Antibody variants against a SnoaL-like domain protein

The target is a SnoaL-like domain-containing protein from Bacillales: MSRSNQATPVLNPQDMNAAFAAAFNSGQIANLLALYEPDAVLMDHAGNEMRGTEAIRKALEQLLQIKGTMISTNVYCVLQGDLALLRAHFVIDTTAPDGSTTQLVGHTSEIVRKQLDGSWLYVIDHPFGADLLHHAG

The starting antibody Fv, with heavy (H:) and light (L:) chains each numbered sequentially, is: VH: QVQLVQSGAEVKKPGASVKVSCKAFGYILSGDLIHWVRQAPGQGLEWVGWITIYTGDPRYAQKFQGRVTMTRDTSISTAYMELSRLRSDDTAVYYCARNFFFFGSGFDSWGQGTMVTVSS VL: DIQMTQSPSSVSASVGDRVTIACQASQYISDNLNWYQQRPGKAPQLLIYKADNLQSGVPSRFSGSGSGTDFTLTINSLQPEDFATYYCQQEIFFISTFGGGTKLEIK

Co-folded model of the target and the binder:
Amino acid sequence: MSRSNQATPVLNPQDMNAAFAAAFNSGQIANLLALYEPDAVLMDHAGNEMRGTEAIRKALEQLLQIKGTMISTNVYCVLQGDLALLRAHFVIDTTAPDGSTTQLVGHTSEIVRKQLDGSWLYVIDHPFGADLLHHAG
Amino acid sequence: QVQLVQSGAEVKKPGASVKVSCKAFGYILSGDLIHWVRQAPGQGLEWVGWITIYTGDPRYAQKFQGRVTMTRDTSISTAYMELSRLRSDDTAVYYCARNFFFFGSGFDSWGQGTMVTVSS
Amino acid sequence: DIQMTQSPSSVSASVGDRVTIACQASQYISDNLNWYQQRPGKAPQLLIYKADNLQSGVPSRFSGSGSGTDFTLTINSLQPEDFATYYCQQEIFFISTFGGGTKLEIK
Repeated sequence: MSRSNQATPVLNPQDMNAAFAAAFNSGQIANLLALYEPDAVLMDHAGNEMRGTEAIRKALEQLLQIKGTMISTNVYCVLQGDLALLRAHFVIDTTAPDGSTTQLVGHTSEIVRKQLDGSWLYVIDHPFGADLLHHAG
Repeated sequence: QVQLVQSGAEVKKPGASVKVSCKAFGYILSGDLIHWVRQAPGQGLEWVGWITIYTGDPRYAQKFQGRVTMTRDTSISTAYMELSRLRSDDTAVYYCARNFFFFGSGFDSWGQGTMVTVSS
Repeated sequence: DIQMTQSPSSVSASVGDRVTIACQASQYISDNLNWYQQRPGKAPQLLIYKADNLQSGVPSRFSGSGSGTDFTLTINSLQPEDFATYYCQQEIFFISTFGGGTKLEIK
């Protein structure tokens, strides 16, 4: 009979980053966590790995404290078997407590994997993985 | 791995302005924020504000609104803080520091500090 | 307008001692609490972020705990290089407030 209204599965890998933005905009940590495999890796800006559901939860709870609206536009999706390489550009339009606004941006890289039920989940997520790096050394 | 290097000490008279620079070396990402923090002699740390390197949007602590201007030059990976209408109680070491907006990283890199002395 | 109250303002201790420094926020900040060490004449250095995460390169004798409004920095088995001033910091909604500091002096 019915498919209950569970967290909406992502059936096409090119839609994963838009689904992330929708989950962020929902304000619900469960919606964000539903996009990740239990053993997934989320990367920070310093190259540290946040592995697994509890580490990723802590990081994403911090992200959700940003009062703003995210839009994420997928740039490309390269499919290879049950894996896909994604790249997206996200923008968060934020409002500070004083009413002023700031636009926060990132250029991502992600690996997503097709699950047995046909949905896709993040395996590796680097929200700044496609940024241009400046190395002055 | 980011290193922050600040401009040298300044001596100013009341009513003048000062502009302190903070050059970043290493990996600079769109999520990096440069904060400014000051410390008057013998006192604690006081947050002044921040600017994004990538978009150049600033935010200021309420106390400094109207007297501080933060800018940046992405071509040389440098942030600036200008404080106007200086008073003797603006005498402090001014630090720049980096954090990362996405995950609450703390201020994980600090410049060496710039002493600004305001005296008549 | 979140106020951060550190206690004590100073403490004397010997090498090898265990020291605990407290920090209290005036309102709920979840785990958005960082700790810094500042040696005389030097810039502050991050020790702990998000209440209990040890920054890379910081010795394991440092640890943080707490959530909500009450936070603690613990230093197990003090070393000579640990005599410095320690600051807590809340960091929420891109606004930052520091505690008044705790000066740790050698006995």

Every structure and binding effect here is a computed prediction, and none has been measured.

Does H:I28T+H:D32I+H:Y54G strengthen binding over the starting design, our first reference? No, predicted binding gets weaker. In the reference, H:Tyr54 rests against the target's Val105 and hydrogen-bonds to its His107, and glycine has no side chain for either job. H:Ile28 and H:Asp32 only graze the target. The lost tyrosine is a plausible cause, but the mutations come together and the variant cannot be placed reliably.

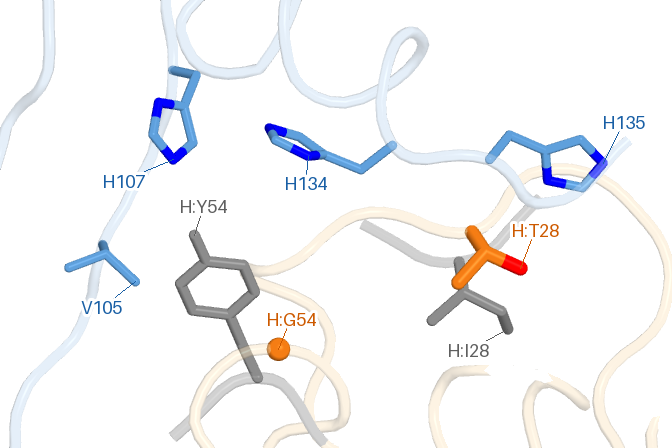
H:I28T and H:Y54G near target Val105, His107, His134 and His135, with old side chains gray, new ones orange and target residues blue. Here and below, any dashes link polar atoms that lie close in one sampled model; the discussion ignores those that don't recur across predictions.

Compared with the reference, has H:R59S+H:F103M+L:N32H improved binding? No, predicted binding has declined. H:Arg59 lies against target Ala96 and hydrogen-bonds to Ser100 and Thr102. H:Phe103 nestles among target Leu42, Asp44, Met50 and Ala59, while L:Asn32 hydrogen-bonds to target Gln65. The new arrangement is uncertain, so the loss could arise at any of these sites.

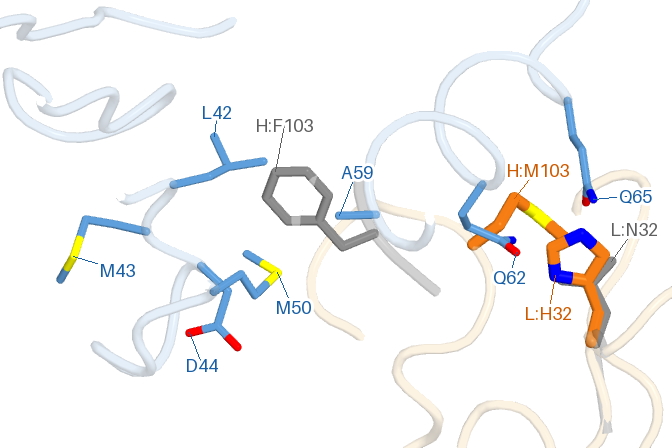
H:F103M and L:N32H, laid onto the reference pose, near target Leu42, Asp44, Met50, Ala59 and Gln65.

What does H:S30K+H:D57S+L:N32L do to affinity? It is predicted to reduce it. All the original residues make hydrogen bonds to the target: H:Ser30 to Asp131 and the Val105 backbone, H:Asp57 to the Gln103 backbone, and L:Asn32 to Gln65. No dependable pose emerges, but changing a polar side chain's length, or replacing it with leucine, may break such bonds.

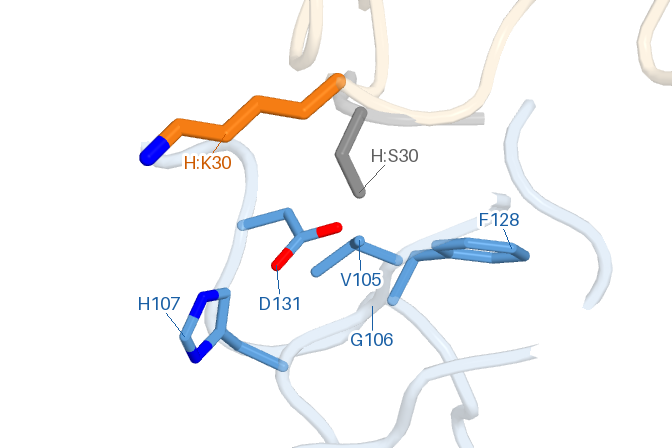
H:S30K beside target Val105, His107, Phe128 and Asp131.

How does predicted affinity change with H:S105I? It falls. H:Ser105, in CDR-H3, only brushes target His45. Isoleucine is bulkier and nonpolar, but its placement is unresolved, and so faint an original contact does not explain the decline.

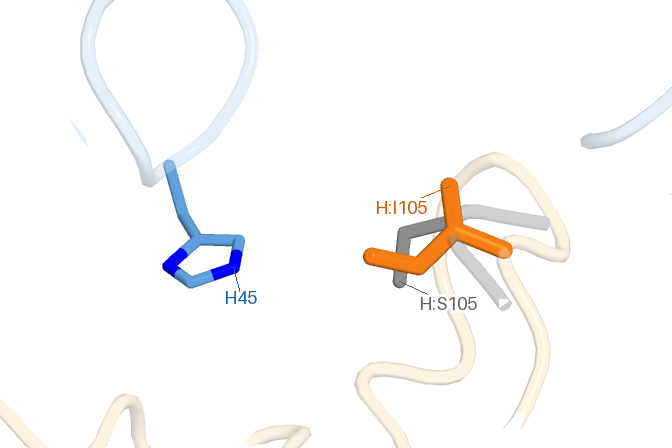
H:S105I beside target His45.

Does H:L29S+H:L33A+L:S96G make a better or a worse binder? A worse one, by prediction, so the starting design remains the reference. H:Leu29 leans on target His45, whereas H:Leu33 and L:Ser96 have no lasting contact with the target. Smaller side chains might leave the loops less well supported, though there is no trustworthy pose to check this against.

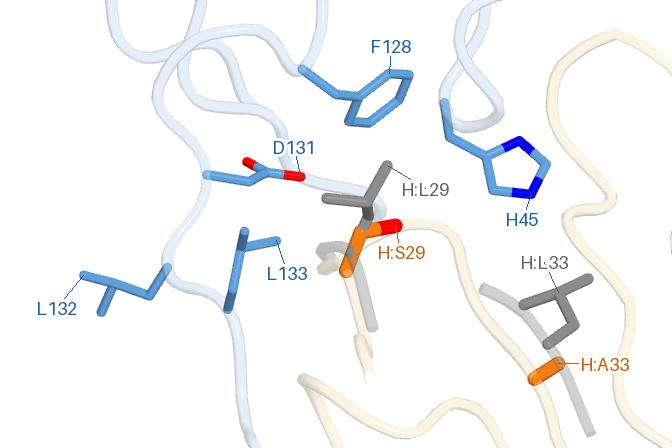
H:L29S and H:L33A near target His45, Phe128, Asp131 and Leu133.

Does H:L29S alone strengthen binding? Yes, predicted binding is stronger, and this design becomes the reference. Where leucine lay against target His45, serine sits against target Phe128, perhaps because a smaller residue lets CDR-H1 settle differently. The previous decline therefore seems to involve H:L33A, L:S96G or the way the mutations combine.

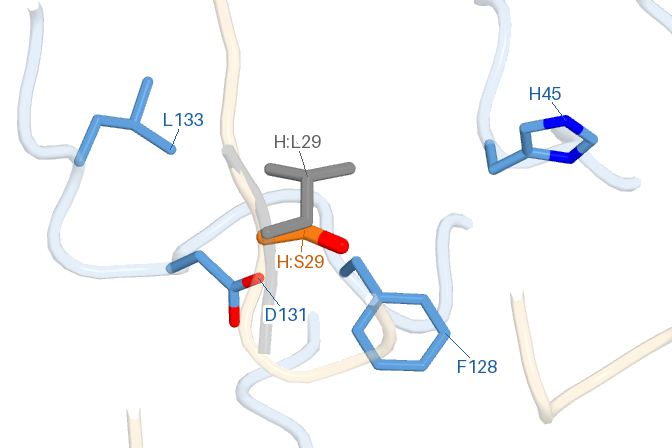
H:L29S among target His45, Phe128, Asp131 and Leu133.

Against this new reference, has H:S105I improved binding? No, predicted binding is on a par, and the mutation is not kept. Serine's faint touch on target His45 gives way to an isoleucine with no persistent contact. Notice that the same mutation was unfavorable before H:L29S, so its effect appears to depend on the rest of the design.

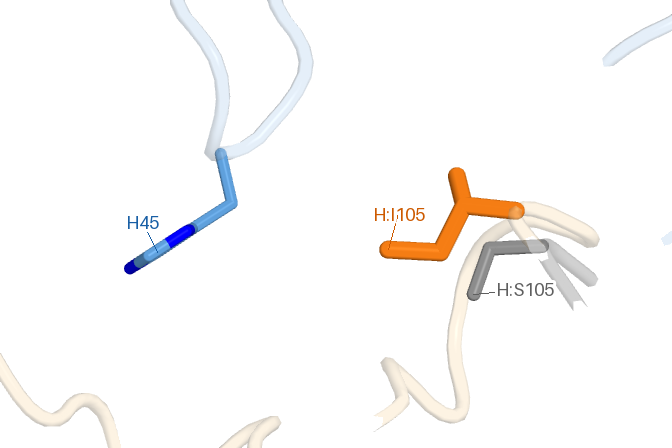
H:S105I with target His45.

What does H:S30Y+H:F101V+H:F102V do to affinity? It sharply reduces predicted affinity. H:Phe101 presses against target Ile66, Phe90, Leu104 and Phe128, and H:Phe102 against target Leu63, Phe90, Pro127 and Phe128. Valine is probably too short to cover this hydrophobic surface, while tyrosine may disrupt the hydrogen bonds of H:Ser30. The variant has no clear pose, and these effects cannot be separated.

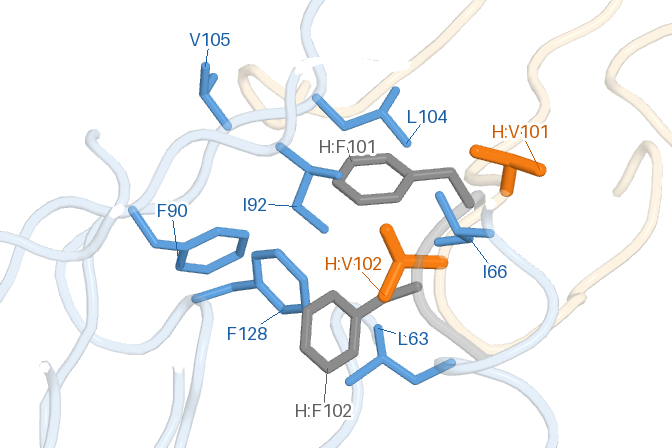
H:F101V and H:F102V near target Leu63, Ile66, Phe90, Leu104 and Phe128.

How does predicted affinity respond to H:Y27E? It falls steeply. In the reference, H:Tyr27 of CDR-H1 lies against target Leu133 and His135 and hydrogen-bonds to the Phe128 backbone. Glutamate's position is uncertain, but exchanging a broad aromatic ring for a flexible, charged side chain likely forfeits that fit.

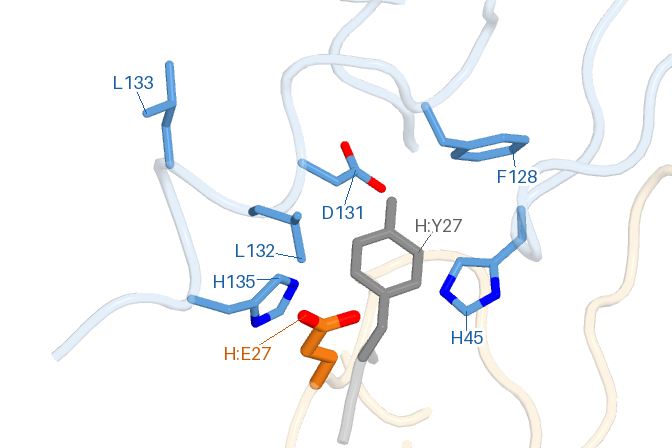
H:Y27E near target Phe128, Asp131, Leu133 and His135.

Is the binder better or worse with H:R59S+H:F100W+H:F103D? It is predicted to be far worse. H:Arg59 normally reaches target Ala96 and Thr102, and H:Phe100 covers target His45 and Phe128. Aspartate at H:103 would bring charge toward target Leu42 and Met50, next to the already negative Asp44. That looks unfavorable, but without a settled pose, the shorter serine and larger tryptophan remain suspects too.

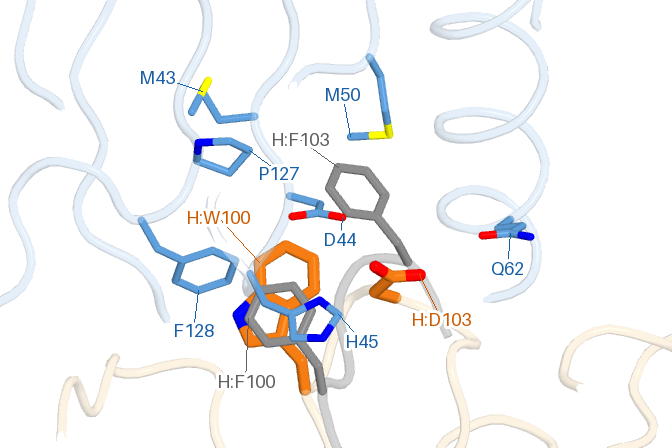
H:F103D and H:F100W, overlaid on the reference pose, near target Asp44, His45, Met50 and Phe128.

Does H:R98Y strengthen binding? No, modelled binding gets much weaker. H:Arg98 scarcely meets target His45, and the tyrosine variant cannot be positioned with confidence, so contacts do not account for the drop. An arginine at the base of CDR-H3 often supports the loop's shape, which may be its role here.

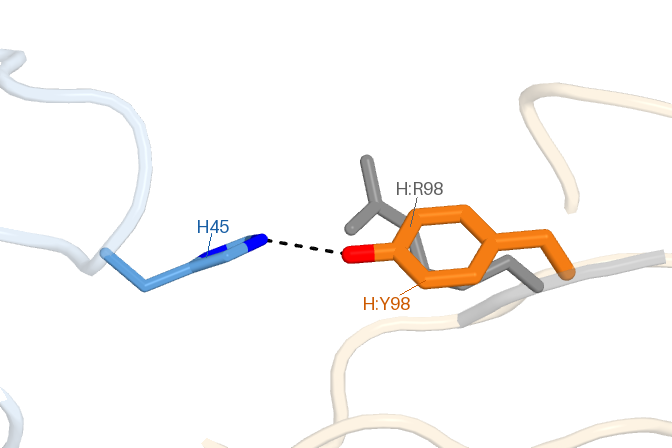
H:R98Y beside target His45.

Has H:S30R improved binding over the reference? No, predicted binding has declined greatly. H:Ser30 fits against target Val105, hydrogen-bonds to its backbone, and engages target Asp131 through both backbone and side chain. You might expect arginine to suit that aspartate, yet no convincing pose appears. Together with the lysine and tyrosine designs, this single mutation suggests that the site needs a small residue.

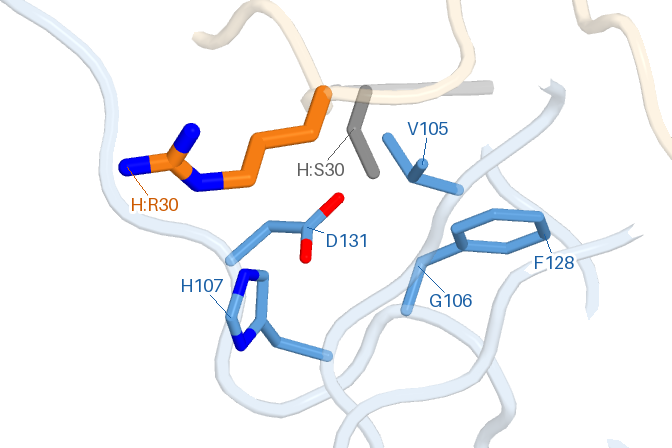
H:S30R near target Val105, Gly106, His107 and Asp131.

What does L:S30N, in the light chain, do to affinity? It raises predicted affinity and joins H:L29S in the reference. Serine and asparagine alike only skim target Gln65 from CDR-L1, and elsewhere H:Ser29 loses its contact with target Phe128. The contacts leave this gain unexplained.

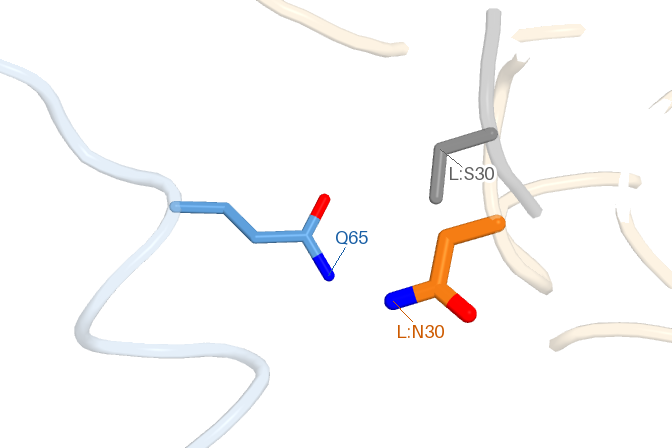
L:S30N beside target Gln65.

What happens to predicted affinity with H:R59K+H:F103G+L:I92V? It falls a long way. Glycine removes the H:Phe103 ring from target Leu42, Asp44, Met50, Ala59 and Pro127. The other mutations are milder, affecting H:Arg59, which rests on target Ala96, and L:Ile92, which hardly reaches target Gln65. The missing ring is the likeliest cause, although it is not tested alone and the new pose is unreliable.

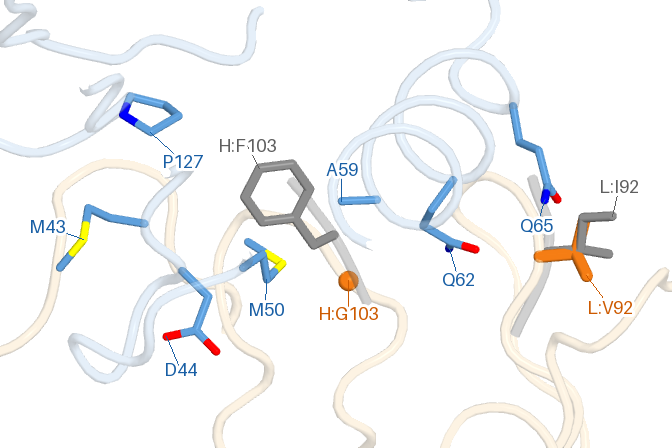
H:F103G and L:I92V, placed on the reference pose, near target Asp44, Met50, Ala59, Gln65 and Pro127.

Does H:F102Y+H:S105I+L:S96G give a better or a worse binder? A better one, by prediction, and all three mutations are kept. H:Tyr102 preserves phenylalanine's contacts with target Leu63, Phe90, Pro127 and Phe128. H:Ile105 now sits against target His45, which serine only grazed, while L:Gly96, like the serine before it, makes no steady contact. Elsewhere, L:Lys50 gains a hydrogen bond to target Gln62, H:Ser77 leaves target Ala136, and H:Phe101 leaves target Ile66. No single mutation can take the credit, especially as H:S105I alone never helped.

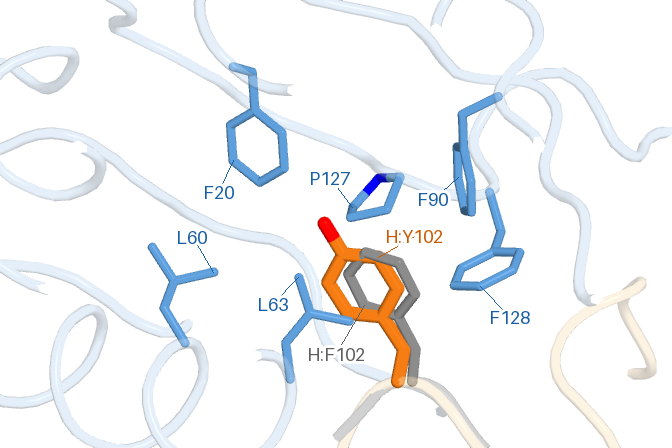
H:F102Y among target Phe20, Leu60, Leu63, Phe90, Pro127 and Phe128.

The best design of the series carries H:L29S+H:F102Y+H:S105I+L:S30N+L:S96G and is predicted to bind far better than the start, with a confidently modelled interface: VH: QVQLVQSGAEVKKPGASVKVSCKAFGYISSGDLIHWVRQAPGQGLEWVGWITIYTGDPRYAQKFQGRVTMTRDTSISTAYMELSRLRSDDTAVYYCARNFFYFGIGFDSWGQGTMVTVSS VL: DIQMTQSPSSVSASVGDRVTIACQASQYINDNLNWYQQRPGKAPQLLIYKADNLQSGVPSRFSGSGSGTDFTLTINSLQPEDFATYYCQQEIFFIGTFGGGTKLEIK

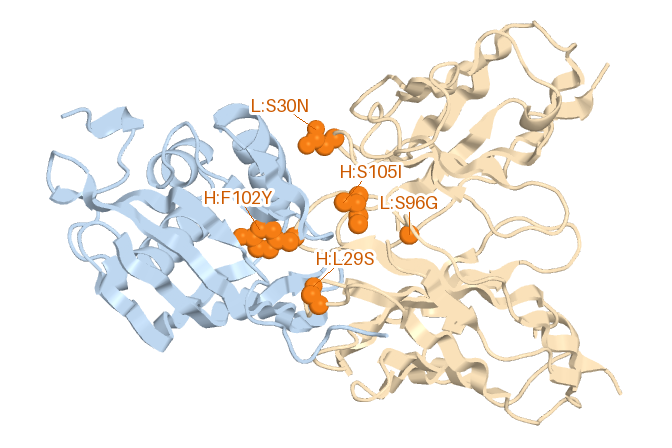
The whole final complex, with the target pale blue, the binder pale orange and side chains that differ from the start as orange spheres.

So what does this target want from a binder? The predictions favor an aromatic CDR-H3. H:Phe100 covers target His45 and Phe128, H:Phe101 and a phenylalanine or tyrosine at H:102 meet the hydrophobic surface around target Phe90, and H:Phe103 occupies the patch by target Leu42 and Met50. In CDR-H1 they favor tyrosine at H:27 and small serines at H:29 and H:30, close to target Asp131.

Around that core, the favored design offers hydrogen-bonding side chains: H:Tyr54 to target His107, H:Asp57 to target Gln103, H:Arg59 to target Thr102, L:Asn32 to target Gln65 and L:Lys50 to target Gln62. H:Arg98 and L:Asn30 are also preferred, despite touching the target so little. The predictions argue against bulk at H:30, glutamate at H:27 and tyrosine at H:98. Less certainly, because those mutations came in groups, they also argue against trading the rings at H:54 and H:101 to H:103 for smaller or charged side chains.